Side-chain substitutions in a minibinder against pseudouridylate synthase

The target is pseudouridylate synthase from Bacteroidales.

Target sequence: MIRPFDILELLPQRPPFVMVDRLIYYDPVVARSEFTIRPDNIFCTGDGRVEEAALVEIIAQTCAARMGYREKTEPSRDGMVKIGFIGMIRPLHILRAPRIGEMLTTTVEVKEDIFSTTLVETFVEASGETIATCSMKIFLTDRVPTTA

Starting binder sequence: GMRIEKSGDEFRVRFDLDPYEVVITQKDGELKLRIRKGDEPVTEEEVIKVLVEAMREVGKFVGKADEEILEALIALHQLNLLPIEELVEMANQ

Predicted starting complex, target first:
Amino acid sequence: MIRPFDILELLPQRPPFVMVDRLIYYDPVVARSEFTIRPDNIFCTGDGRVEEAALVEIIAQTCAARMGYREKTEPSRDGMVKIGFIGMIRPLHILRAPRIGEMLTTTVEVKEDIFSTTLVETFVEASGETIATCSMKIFLTDRVPTTA
Amino acid sequence: GMRIEKSGDEFRVRFDLDPYEVVITQKDGELKLRIRKGDEPVTEEEVIKVLVEAMREVGKFVGKADEEILEALIALHQLNLLPIEELVEMANQ
Repeated sequence: MIRPFDILELLPQRPPFVMVDRLIYYDPVVARSEFTIRPDNIFCTGDGRVEEAALVEIIAQTCAARMGYREKTEPSRDGMVKIGFIGMIRPLHILRAPRIGEMLTTTVEVKEDIFSTTLVETFVEASGETIATCSMKIFLTDRVPTTA
Repeated sequence: GMRIEKSGDEFRVRFDLDPYEVVITQKDGELKLRIRKGDEPVTEEEVIKVLVEAMREVGKFVGKADEEILEALIALHQLNLLPIEELVEMANQ
């Protein structure tokens, strides 16, 4: 069961950098997002193509949204807000670039969660096909909520 | 232009995005951003603009190039995890 949060409550990114429309599934091991490529996306080229880099950023932001959801539903007992930093992307396989107008579904699966390090495996789907996969290592840090 | 330099445990990306010169450095897990526009400080709107342009520049090479291109994209992603106020302060140091 997923609680409906506005994506800006889950992500630290702000426009024009936001590349997740919503989180559609969450449990302790799996999170899934949706994002539709719009023509004004930063990775859209002048000739109507979309750079493959968009897939990497969408995956990274889905990981961030997962962590934001976790913070909203399972706040830290010490009042510290945690932020994830990506330290590694391996292996990355891009089968094709997304297209303008495509709705992408990104799935993040936690494989290891030890100390302040989380290993995830991810894949992006468009039209029922997987178009990218990668593994990421995410380092959690503590950030104090604003003192003001 | 974009230049990537990796030496020891330091990773550095330089962007020449006229009129801005941008340097991103990652060392010992610490990420730093510097943006120069002559001797003038850069504004919040300029930082956003420059980071968009830097991401577009890196994006041209993803899928065509080696691991350093991905490291550059991830460094930019990680910078955008920070509040804009921190990015502006960092950029002007």

All structures and binding outcomes here are computed predictions, and none has been measured in an experiment.

The first step, Q26R/N80P, ranks far worse than the starting design. Binder position 26, on strand 3, has no stable target contact before or after. In helix 2, proline keeps the contact N80 makes with target F17, but the binder's M55 loses target I42 and E57, while its L81 gains target Q13. Proline lacks a backbone NH and may distort the helix, though the two substitutions are not tested separately.

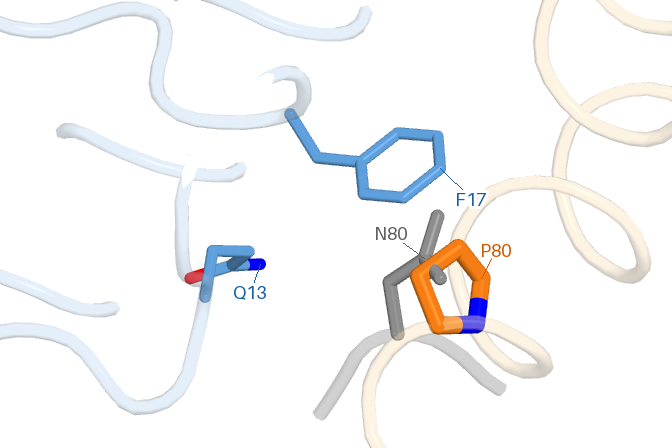
N80P beside target Q13 and F17, with the old side chain gray, the new one orange and target residues blue. In every panel, a dashed line is a polar contact in that particular model; the discussion ignores those that don't recur across predictions.

H77M/L81F, both in helix 2, is strongly disfavored by the calculation. The binder's H77 hydrogen bonds to target E57 and lies against A60 and Q61; methionine touches target V56 and E57 without that bond. Phenylalanine at 81 keeps target P12 but trades F85 for I83. The binder shifts, and its M55 loses target F17, I42 and E57. Either substitution could be responsible.

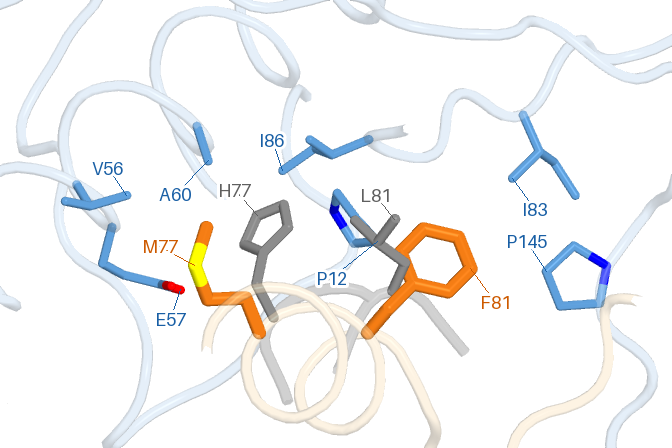
H77M/L81F with target P12, V56, E57, A60 and I83.

With N80Y/E86Q, the design ranks far worse. Tyrosine reaches target E57 as well as F17, while glutamine in helix 3 gives up a salt bridge to target R143 and only grazes T146. Again the binder moves and its M55 loses the same partners. Crowding at 80 and the missing charge at 86 are both plausible causes.

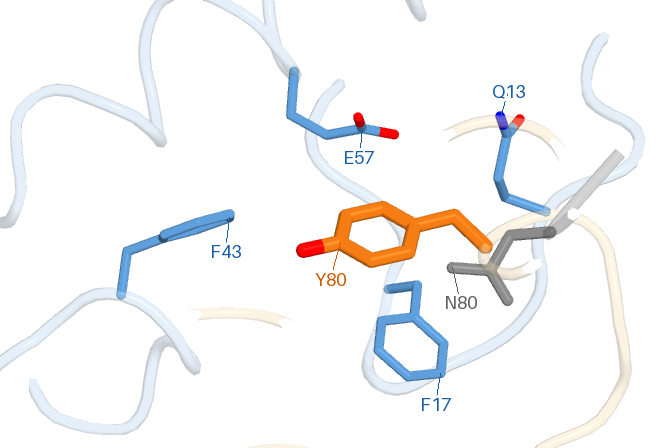
N80Y with target Q13, F17, F43 and E57.

G29L ranks better and becomes the running best. The glycine in this binder loop has no lasting contact with the target, whereas leucine rests against target F85. The gain probably comes from covering more of that aromatic ring with a hydrophobic side chain, at no cost to existing contacts.

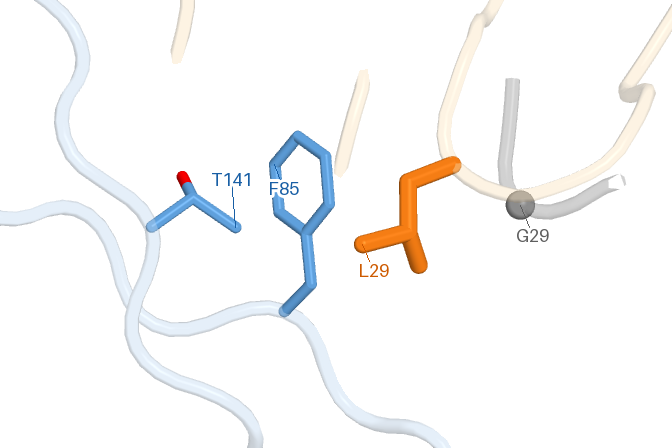
G29L with target F85 and T141.

The calculation strongly disfavors L51M/Q78V relative to the running best. In helix 1, methionine meets target F17 just as leucine does. In helix 2, valine stays against target F85 but cannot replace glutamine's hydrogen bond to the backbone of target I86. That loss is the likelier explanation, although L51M may contribute.

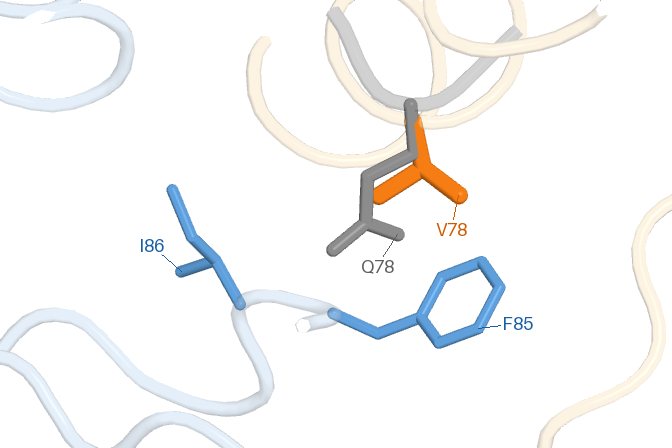
Q78V with target F85 and I86.

Next, H77I on its own ranks far worse. Like methionine earlier, isoleucine touches target V56 and E57, giving up the E57 hydrogen bond and the contacts with A60 and Q61. The binder's M55 again loses target F17, I42 and E57. This step isolates position 77 and suggests that a purely nonpolar side chain is a poor neighbor for the target's glutamate.

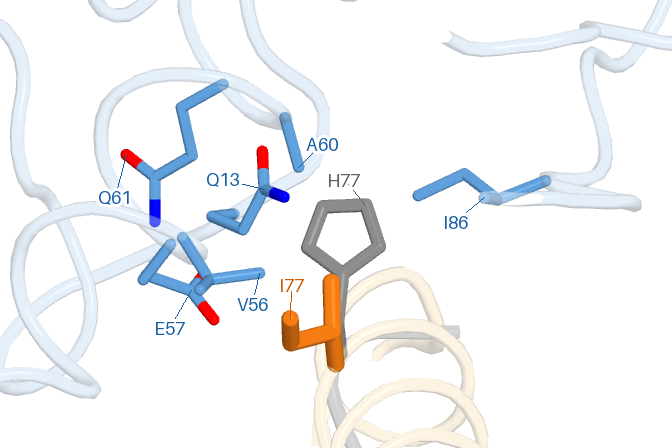
H77I with target V56, E57, A60 and Q61.

R56M, in helix 1, is disfavored. Arginine hydrogen bonds to the target backbone at I42 and C44, while methionine merely brushes I42. Methionine is also long and flexible, so what is missing is probably arginine's ability to donate hydrogen bonds.

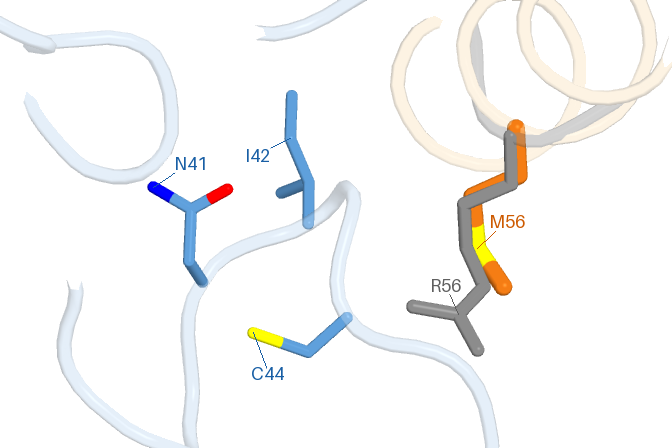
R56M with target N41, I42 and C44.

V52M/G63N, also in helix 1, leaves the ranking about the same and is not kept. Methionine holds target F17 and exchanges I42 for P16, while asparagine loses glycine's faint contact with target E52. The binder's R56 also loses its bond to target C44. These changes may be minor, or they may offset each other.

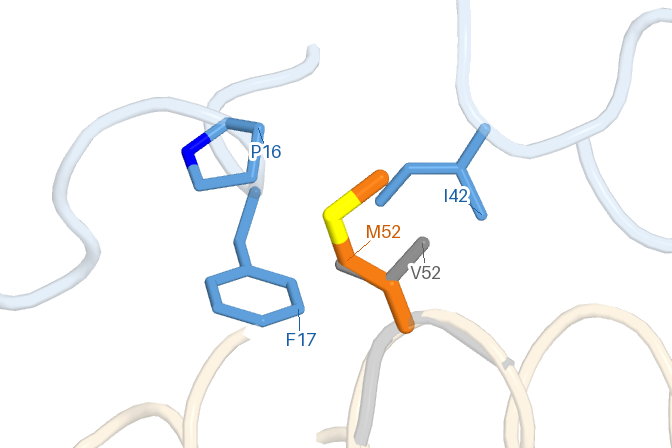
V52M with target P16, F17 and I42.

The helix 2 substitution L70F ranks worse. Phenylalanine keeps target L92 and adds V56. Elsewhere, binder L29, L31 and L73 gain target F139, F85 and F43, respectively. The contacts do not explain the drop, a reminder that touching more of the target need not improve a design.

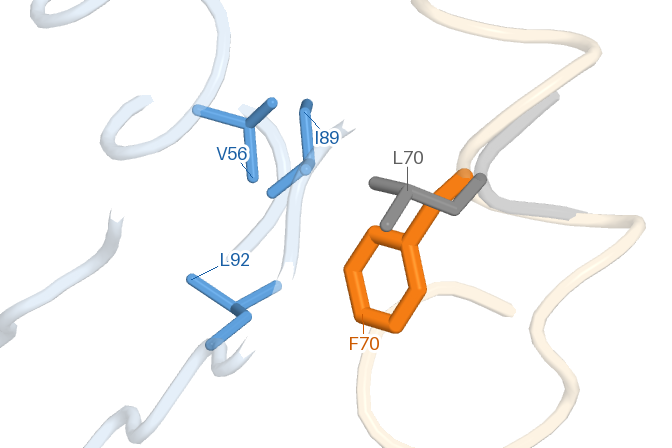
L70F with target V56, I89 and L92.

E67D makes no real difference to the ranking, so the running best stands. Both acids at this helix 2 position form a salt bridge with target R90, which apparently tolerates the shorter side chain.

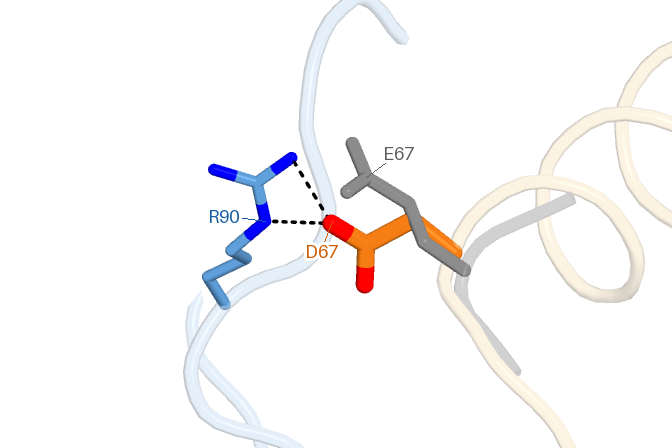
E67D with target R90.

Q78N is favored by the calculation and is carried forward with G29L. Asparagine preserves both the contact with target F85 and the hydrogen bond to the I86 backbone. Binder H77 gains target I86, binder L81 gains target I83, and binder L29 moves from target F85 to F139. A shorter amide may let the helix settle closer while keeping the bond that valine cannot make.

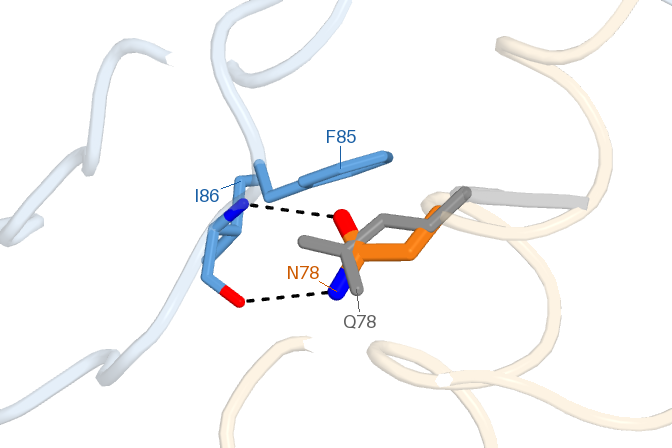
Q78N with target F85 and I86.

I48R ranks worse than this new running best. Isoleucine in helix 1 sits against target P16 and F17, whereas arginine only skims P15 and F17. Binder L29 regains target F85, but binder E67 loses its salt bridge to target R90. The looser fit against the proline and phenylalanine rings is a likely cost.

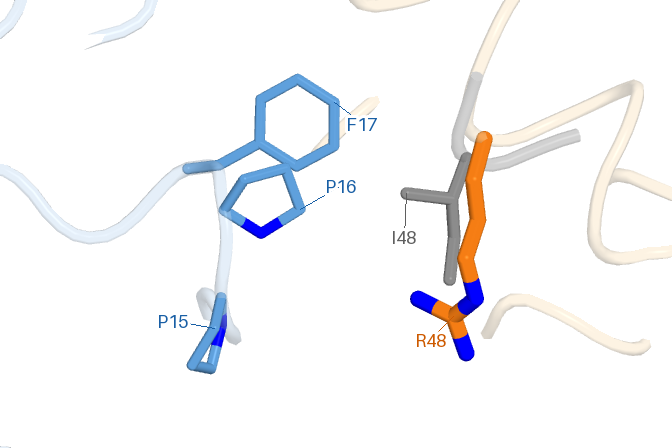
I48R with target P15, P16 and F17.

The calculation disfavors I48Y/L73V. Tyrosine retains target F17 but not P16, and the smaller valine in helix 2 retains target V56 but not A53. Binder L29 again picks up target F85. Both substitutions thin the hydrophobic packing, so neither can be singled out.

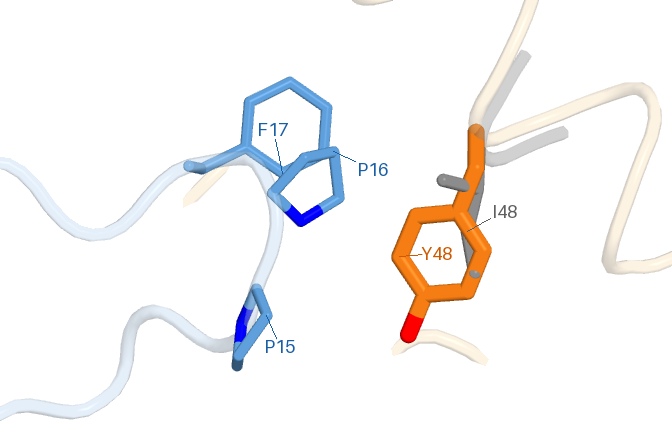
I48Y with target P15, P16 and F17.

L73F/L81Q ranks better, and both substitutions join the running best. Phenylalanine keeps target A53 and V56 and extends to F43 and E57. Glutamine keeps target P12 and I83, leaves F85, and adds a hydrogen bond to the G84 backbone. Binder L29 returns to target F85, while binder M55 loses target F17 and binder E67 loses its salt bridge. Fuller packing, the new bond, or both could account for the gain.

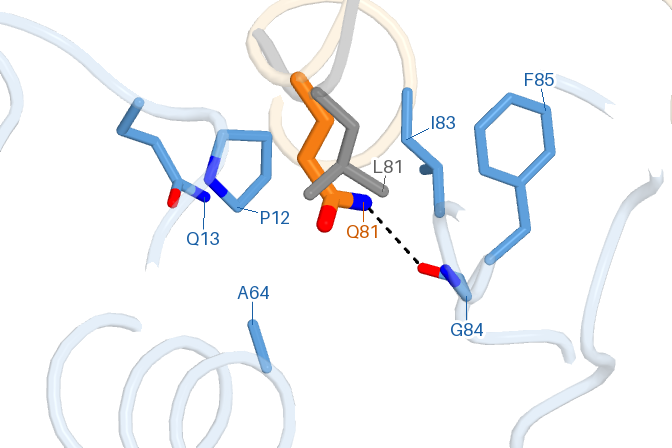
L81Q with target P12, I83, G84 and F85.

I48L/H77Y comes out about level with the running best and is not adopted. Leucine makes only light contact with target P16 and F17. Tyrosine stays against target E57, A60 and I86, replacing the E57 hydrogen bond with bonds to Q13 and the A60 backbone. Binder L51, L70 and F73 lose target F17, L92 and F43, respectively. Tyrosine's new bonds may compensate in a way that methionine and isoleucine cannot, though it is not tested alone.

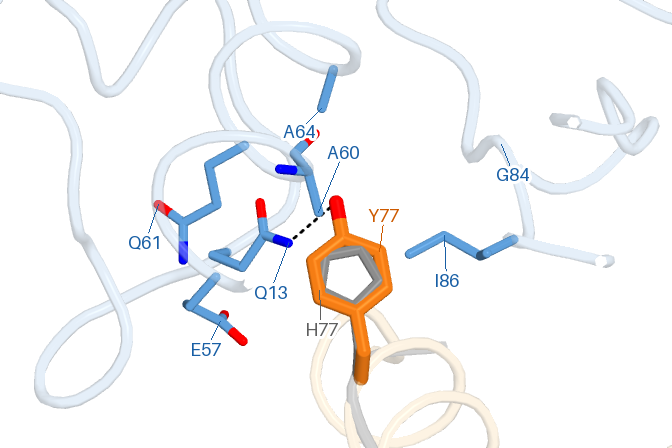
H77Y with target Q13, E57, A60 and I86.

The best design overall is G29L/L73F/Q78N/L81Q. It ranks far better than the start, and its interface is predicted with confidence.

Final binder sequence: GMRIEKSGDEFRVRFDLDPYEVVITQKDLELKLRIRKGDEPVTEEEVIKVLVEAMREVGKFVGKADEEILEAFIALHNLNQLPIEELVEMANQ

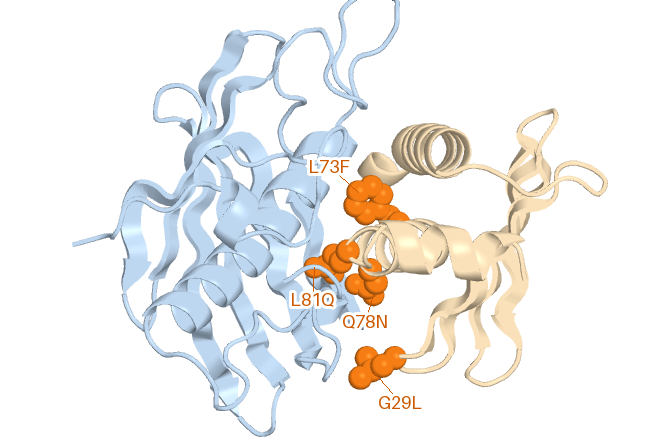
The final complex, with the target pale blue, the binder pale orange and the side chains that differ from the start as orange spheres.

Against this target, the predictions favor hydrogen bonding side chains set among hydrophobic contacts. In binder helix 2, that means a polar ring at 77, either histidine bonded to target E57 or possibly tyrosine, and an amide at 78 for the target I86 backbone, with asparagine preferred to glutamine. Phenylalanine at 73 and glutamine at 81 are favored as a pair. In helix 1, they favor arginine at 56 for the target backbone at I42 and C44, and isoleucine at 48, which joins binder L51 and V52 around target F17. A leucine at loop position 29 adds cover for target F85 and F139.

The predictions argue against nonpolar replacements at binder positions 56, 77 and probably 78, against arginine at 48, and against enlarging L70 to phenylalanine. Tyrosine at 48, valine at 73, proline or tyrosine at 80, and removing the charge at 86 that pairs with target R143 are also suspect, although each is seen only alongside another substitution.